The site on this YCII-related domain-containing protein poses a mixed chemical problem. Its helices, strands and loops expose methionines and leucines among glutamates, lysines and an arginine, so a binder has to cover greasy surface while accommodating the charges beside it. The starting design is a 93-residue minibinder that approaches with three helices and a C-terminal tail. All structures and binding outcomes here come from computation, and none has been measured in an experiment.

Target: MNQYLITAYDFTDEHALERRMAIRPHHLDGASALKANGNFILGGAMLNDEGKMIGSTMVLQFETEEELEAWKQGEPYITQKVWETVDVKPFKVATVS

Starting design: SALTGEEFISLQEELFGPVYEELVEAMEEAGDDEEEFVEQYRSKYSDLAEAAELYFDTGEAEQEDLVDAYYELLDLIKEAVEENGLDDSVLFI

Structure prediction before any mutation:
């Protein structure tokens, strides 16, 4: 599979945190589906100095770029404007024993 | 607002409810004191429900009040998941 590093930062308007909290259950349902299909390698929230989530980092894998694009089109944090910026780069997970 | 306090809490229950039940089961299997965790969860969930009502329904709370209550519950669950060796990858994205 092709591996991708996704780095995304949230919107910062006065309702942005409200949207993240409301949409997060759907985002995590999507992440669980990716995991069940073998597409999810790791993920986490980027935190500010107060320990609040301000963005997300994910490492995903897909057989094709078309599958990656389908994920982007269905990702609730993208479609419901939780993530303002989304950067996707080719990636290689290192094996550490 | 398009979202009510009840609708917001229903969404949080979909997320936290299954993890809470899994944690209680894991604590019982380990012989831990799950009753203290159950009381803490109930208290923080109630605080979040109240903050959601005051924010979405009445407008008496600020967004910071809602966010703080949310993180009190999330941090409780995160710590319990880590302590009980459960898969926490879906809680923190």
């Amino acid at each position: 599979m092709n591996q991708y590093l996704i780095t995304a930062y949230d919107f910062t308007d006065e309702h942005a945190l409200e949207r993240r909290m409301a949409i997060r259950p759907h985002h995590l349902d999507g992440a669980s589906a990716l995991k069940a299909n073998g597409n999810f390698i790791l993920g986490g929230a980027m935190l500010n100095d107060e320990g609040k989530m301000i963005g997300s980092t994910m490492v995903l894998q897909f057989e094709t770029e078309e599958e990656l694009e389908a994920w982007k089109q269905g990702e609730p944090y993208i479609t419901q404007k939780v993530w303002e910026t989304v950067d996707v780069k080719p990636f290689k997970v290192a094996t550490v024993s | 607002s398009a979202l009510t306090g009840e609708e917001f809490i229903s969404l949080q229950e979909e997320l936290f409810g299954p993890v809470y039940e899994e944690l209680v089961e894991a604590m019982e299997e380990a012989g831990d004191d799950e009753e203290e965790f159950v009381e803490q969860y109930r208290s923080k969930y109630s605080d979040l429900a109240e903050a959601a009502e005051l924010y979405f329904d009445t407008g008496e709370a600020e967004q910071e009040d809602l966010v703080d209550a949310y993180y009190e519950l999330l941090d409780l669950i995160k710590e319990a998941v880590e302590e009980n060796g459960l898969d926490d990858s879906v809680l923190f994205i």

Each round alters the template, meaning the best design so far, and is compared with it.

Round 1 makes Y55G/D87K, and the variant is predicted to bind much more weakly. In the template, Tyr55 on the binder's second helix lies against target Glu18 and hydrogen bonds to it, while Asp87 in the tail forms a salt bridge with target Lys35. The variant cannot be placed reliably, so its contacts are unknown. Glycine removes the ring and may loosen the helix, and lysine would face a like charge; either could be responsible.

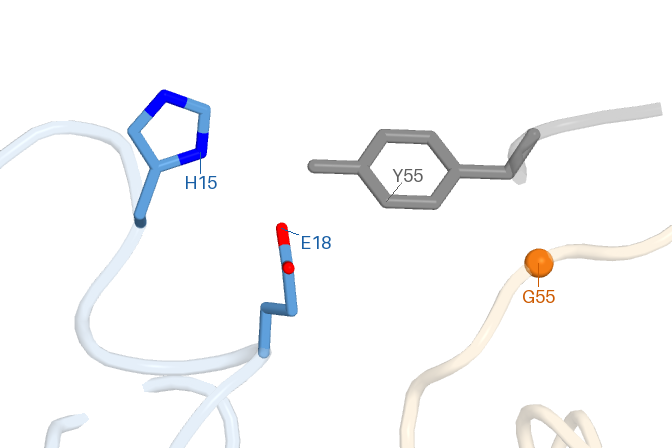
Y55G near target His15 and Glu18, with the variant laid onto the earlier pose, the old side chain gray, the new one orange and target residues blue. In every panel, a dashed line is a polar contact in that particular model; the text counts only contacts that most of the models share.

Round 2 tries L15F/Q63L, which is predicted to bind more tightly. On the first helix, Leu15 touches target Pro25 and Leu28, whereas Phe15 rests on Leu28. On the third, Gln63 hydrogen bonds to the backbone of target Glu14, and Leu63 trades that for packing against Glu18. The tail also engages: Ser89 bonds to target Lys35, and Val90 meets Ala31 and Phe40. Extra nonpolar burial may explain the gain, though the two changes cannot be separated. This variant becomes the template.

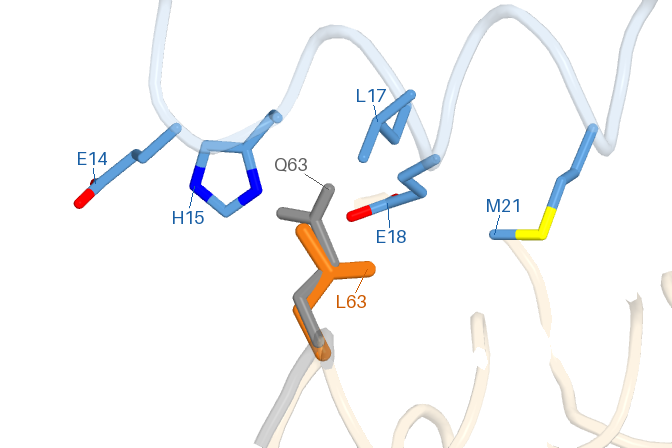
Q63L among target Glu14, His15, Leu17, Glu18 and Met21.

Round 3 brings L63Q/L74D, and predicted binding tightens. The restored Gln63 replaces leucine's packing with hydrogen bonds to target Glu18 and the Glu14 backbone. Leu74, on the third helix, only grazes target Arg24 and Met53, but Asp74 forms a salt bridge with Arg24, plausibly a better use of a position beside a positive charge. Binder Leu11 now reaches Pro25 and Phe15 reaches Arg24, while Leu66 leaves Met21 and Ile93 leaves Phe40. Both changes are kept, so the template differs from the start by L15F/L74D.

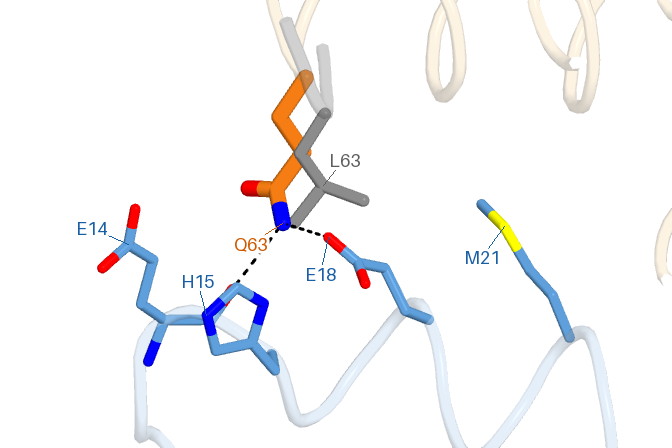
L63Q beside target Glu14, His15, Glu18 and Met21.

In round 4, L91F/F92Y is predicted to bind far more weakly. Both original tail residues make only glancing contact. Phe91 now hydrogen bonds through its backbone to target Arg24, and Tyr92 lies against target Ala45, pairing with it backbone to backbone. However, binder Tyr71 loses its packing and hydrogen bond with target Met53. The bulkier tail may be settling in at the third helix's expense.

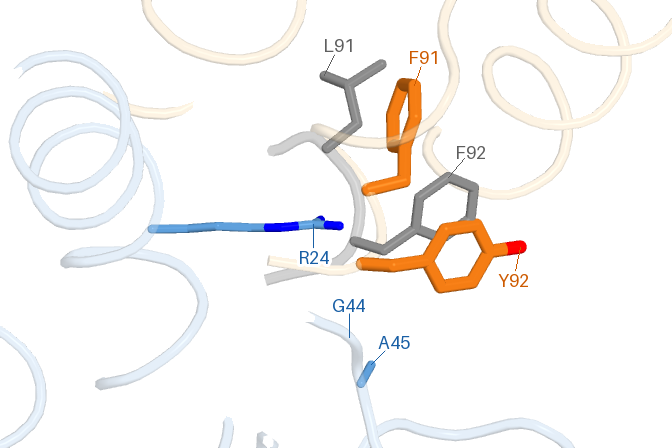
L91F/F92Y with target Arg24, Gly44 and Ala45.

Round 5 puts L11F/E14S on the first helix, and the model expects weaker binding. Leu11 covers target Ala22 and Pro25, while Phe11 retains only Ala22. Ser14 touches Pro25 as Glu14 does, and removes a negative charge near target Asp29. That relief should help in principle, so it may be outweighed by a poorly fitting ring at 11 or by serine's lower preference for helices.

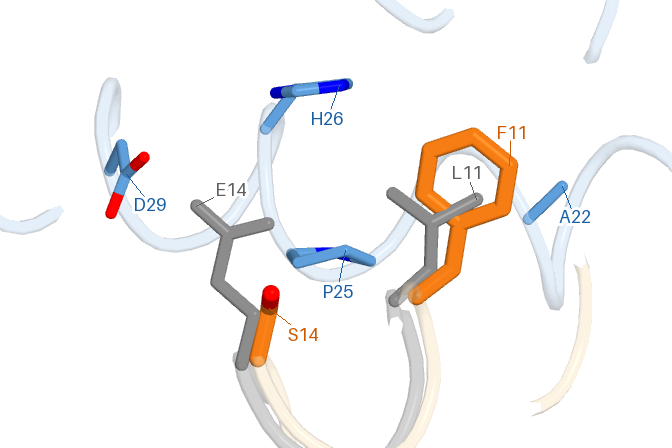
L11F/E14S facing target Ala22, Pro25, His26 and Asp29.

With S1N/Y70K in round 6, predicted binding is much weaker. Binder Ser1 merely brushes target Glu18, and Asn1 has no lasting contact. Tyr70, on the third helix, lies against target Met21 and hydrogen bonds to Arg24. Lys70 keeps the Met21 contact but puts a positive charge beside the arginine, a likely source of repulsion. The first helix gains contacts with target Ala22, Leu28 and Asp29, but Leu11 leaves Pro25, Phe15 leaves Arg24 and Gln63 loses its bond to Glu18.

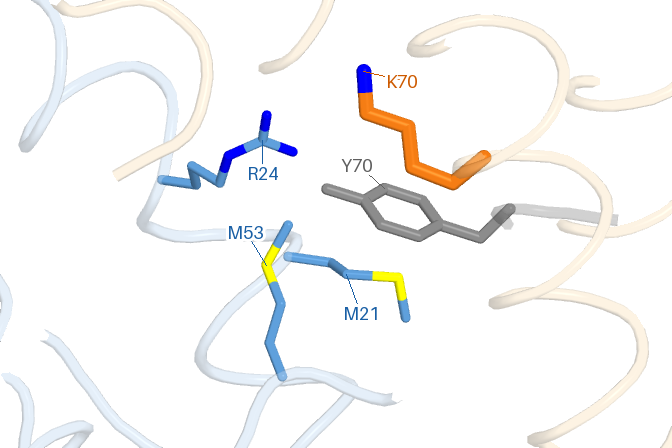
Y70K near target Met21, Arg24 and Met53.

Round 7 pairs S1Q/F92Y, a variant predicted to bind more weakly. Gln1 gives up serine's faint touch on target Glu18. Tyr92 sits against target Gly44 and makes the backbone pairing with Ala45, where Phe92 has only marginal contact. These contacts do not explain the decline.

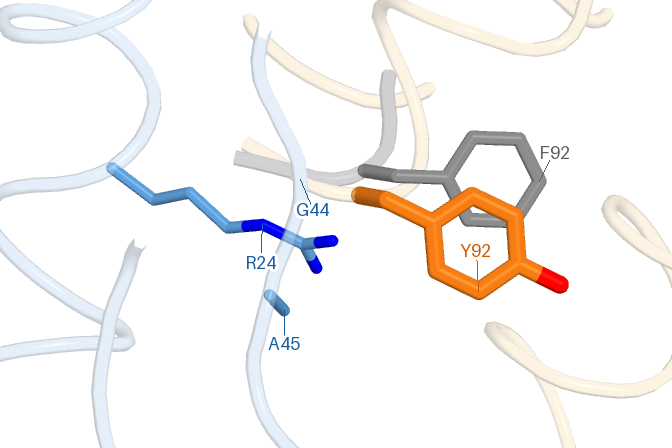
F92Y alongside target Arg24, Gly44 and Ala45.

Round 8 tests Y55K/Y71W, and the predicted complex is far weaker. Lys55 replaces tyrosine's packing and hydrogen bond at target Glu18 with a salt bridge. Tyr71, on the third helix, lies against target Lys52 and Met53 and bonds to the Met53 backbone; Trp71 touches Leu17 and Lys52 and lacks that bond. Despite new contacts with target His15 and Leu47, binder Phe15 leaves Pro25, Val67 leaves Met21 and the Asp74 bridge to Arg24 breaks. The larger ring may be pushing the helices out of register.

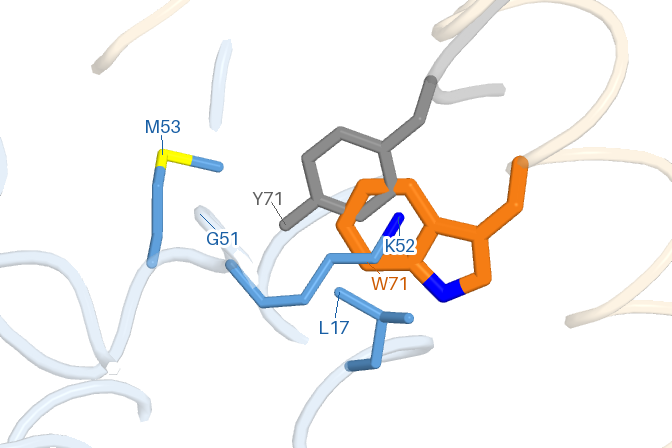
Y71W against target Leu17, Gly51, Lys52 and Met53.

Y70F/Y71W, in round 9, is predicted to bind much more weakly. Phe70 still covers target Met21 but has no hydroxyl for Arg24, and Trp71 moves from Lys52 and Met53 to Leu17. Binder Phe92 gains contact with Ala45, while Phe15 and Val67 again lose Pro25 and Met21. The pair stays aromatic, which suggests that exact ring shape or the tyrosine hydroxyls matter here.

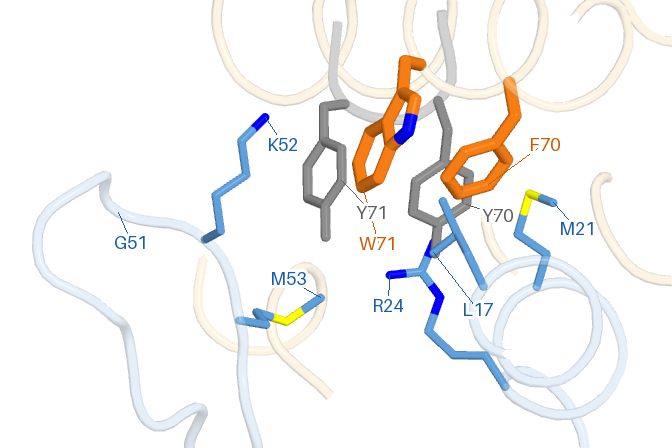
Y70F/Y71W with target Leu17, Met21, Arg24, Lys52 and Met53.

Round 10 introduces F56R/F92Y, and computed binding falls sharply. Phe56, on the second helix, only skims target Glu18, whereas Arg56 forms a salt bridge with it. Tyr92 pairs with the target Ala45 backbone and touches Ala45 and Leu47. Contacts appear at target His15, Leu17 and Ala22, but Phe15 leaves Pro25, Val67 leaves Met21 and Tyr71 loses its bond to Met53. As in round 8, a new bridge to Glu18 accompanies a disturbed central interface, and an exposed ion pair may be worth too little to compensate.

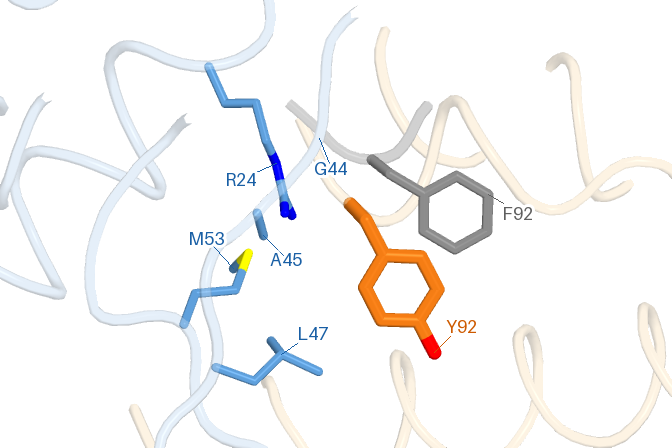
F92Y near target Arg24, Gly44, Ala45, Leu47 and Met53.

For round 11 the changes are D74Y/V90Q, and the design is expected to bind far more weakly. In the template, Asp74 pairs with target Arg24 and Val90 nestles against target Leu28 and Phe40. No dependable arrangement emerges for the variant. Removing the charge partner and placing an amide on a greasy patch are both plausible causes.

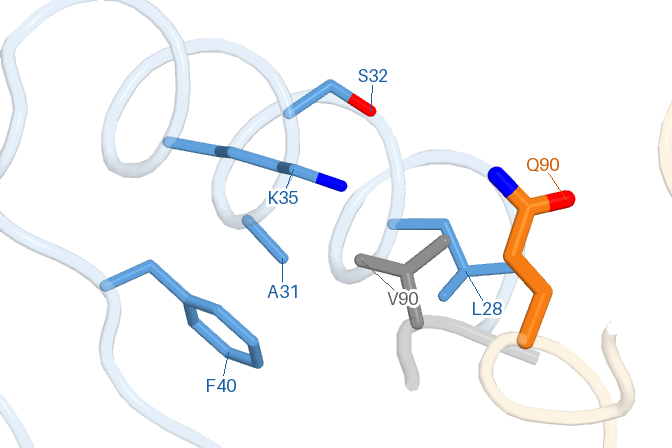
V90Q by target Leu28, Ala31, Ser32, Lys35 and Phe40.

Round 12, Y70L/S89V, gives much weaker predicted binding. Leu70 touches target Met21 and Arg24 but cannot make tyrosine's hydrogen bond to the arginine. Ser89 lightly contacts target Lys35, Phe40 and Gly43, and Val89 finds no stable partner. Binder Phe8 and Asp87 gain contacts with Ala22 and Lys35, while Leu11, Phe15 and Gln63 suffer the same losses as in round 6. Lysine, phenylalanine and leucine at 70 all forfeit the Arg24 bond, hinting at its importance, although each comes with another change.

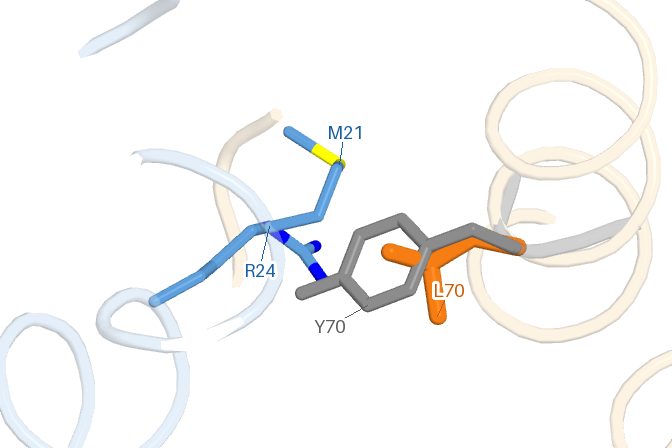
Y70L at target Met21 and Arg24, with the old binder laid onto the new pose.

In round 13, Q12L/I93S is predicted to bind far more weakly. Gln12, on the first helix, hydrogen bonds to the target Met21 backbone, while Leu12 hardly reaches Met21 or Pro25. The terminal Ile93 lies against target His27 and Gly43 and bonds through its backbone to Arg24. Ser93 instead bonds to His27 and touches Phe40 and Gly43. Binder Leu11 also slips off Pro25. The cost may lie in the missing glutamine bond, the smaller terminal side chain, or both.

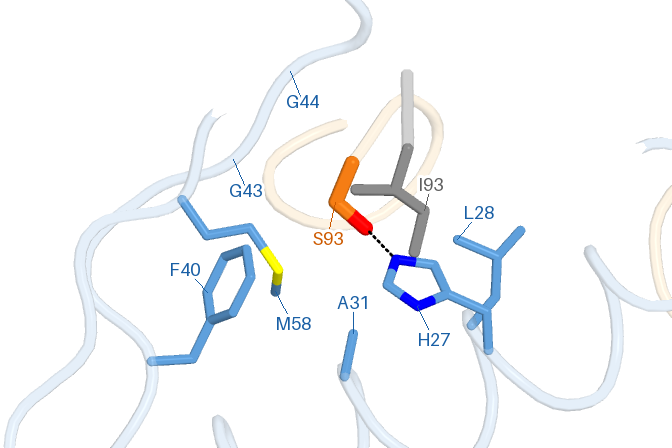
I93S among target His27, Leu28, Phe40, Gly43 and Met58.

Round 14 makes F8I/Q63A, and modelled binding is much weaker. Phe8, on the first helix, covers target Met21 in the template, and Gln63 bonds to target Glu14 and Glu18. The variant's placement is too uncertain for its contacts to be read. Because the round 2 design improves without glutamine at 63, the lost ring at 8 is a suspect, though alanine also lacks the bulk that leucine offers at 63.

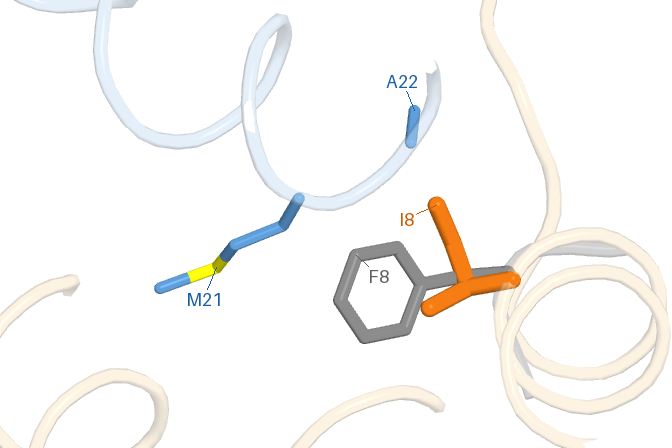
F8I beside target Met21 and Ala22, with the variant laid onto the earlier pose.

Round 15 applies L11K/R42D, which is predicted to bind more tightly. Lys11 preserves leucine's contacts with target Ala22 and Pro25 and adds a hydrogen bond to His26. Its hydrocarbon stem appears to do the packing while its amine reaches a polar partner. Position 42, on the second helix, stays clear of the target as either arginine or aspartate, so any contribution would be indirect. Both changes enter the template.

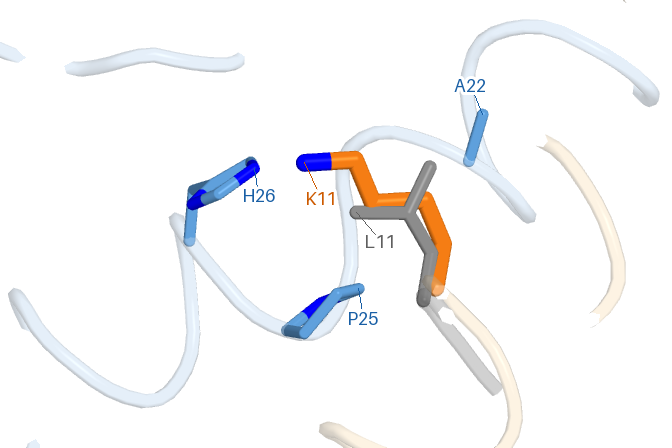
L11K with target Ala22, Pro25 and His26.

Round 16 tries K11A/V90P, and predicted binding weakens. Ala11 still touches target Ala22 and Pro25 but loses the His26 bond. Val90 fits against target Leu28, Ala31, Lys35 and Phe40, whereas Pro90 holds no contact. Binder Ser89 loses its bond to Lys35 as the Leu91 backbone gains one to Arg24, suggesting that proline redirects the tail. Either change could account for the decline.

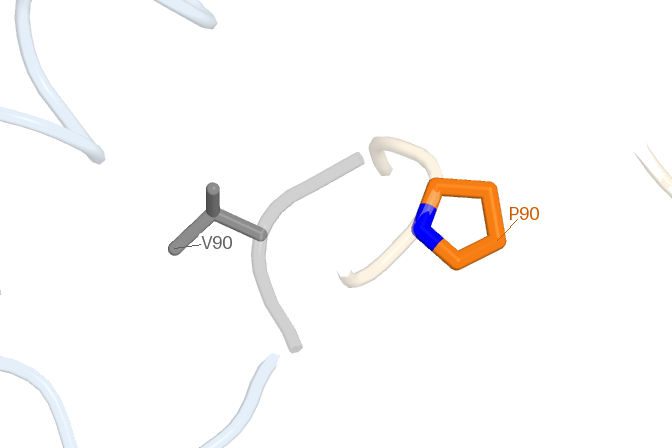
V90P with the old binder laid onto the new pose, where no target residue is near enough to be drawn.

The best design overall is the round 15 template, carrying L11K/L15F/R42D/L74D. It is predicted to bind far more tightly than the start, and its modelled interface is confident.

Final design: SALTGEEFISKQEEFFGPVYEELVEAMEEAGDDEEEFVEQYDSKYSDLAEAAELYFDTGEAEQEDLVDAYYELDDLIKEAVEENGLDDSVLFI

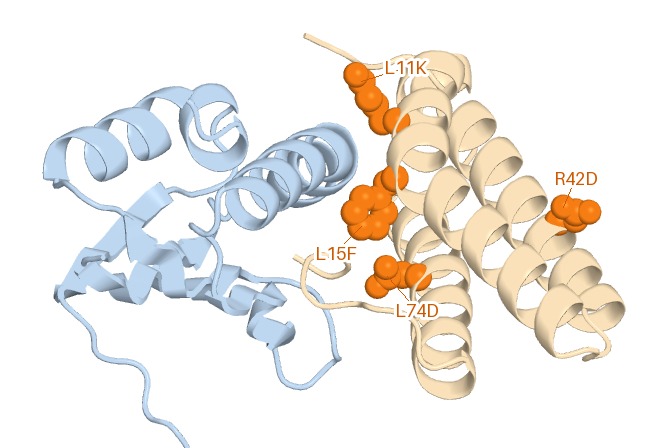
The whole final complex, with the target pale blue, the binder pale orange and side chains that differ from the start as orange spheres.

Since every round combines changes, the preferences at single positions remain inferences. The predictions favor a binder that surrounds target Met21 with Phe8, Val67 and Tyr70, and offers its backbone a hydrogen bond from Gln12. Target Arg24 appears to want oxygen partners, the Tyr70 hydroxyl and the Asp74 carboxylate. Tyr71 suits the Lys52 and Met53 loop, and target Glu18 is served by Tyr55, Phe56 and Gln63. Along the first helix, Phe15 covers Pro25 and Leu28, while a long side chain with a polar tip, Lys11, reaches His26. In the tail, the favored arrangement has nonpolar Val90 on the Leu28 and Phe40 patch, Asp87 and Ser89 at Lys35, Phe92 pairing with the Ala45 backbone, and Ile93 against His27.

The predictions argue against positive charge beside Arg24 or Lys35, replacing either tyrosine at 70 and 71, and exchanging the aromatics near Glu18 for salt bridges. They also disfavor tyrosine at 92, a polar residue or proline at 90, and new peripheral contacts that come at the cost of the hold on Met21, Pro25 and Met53.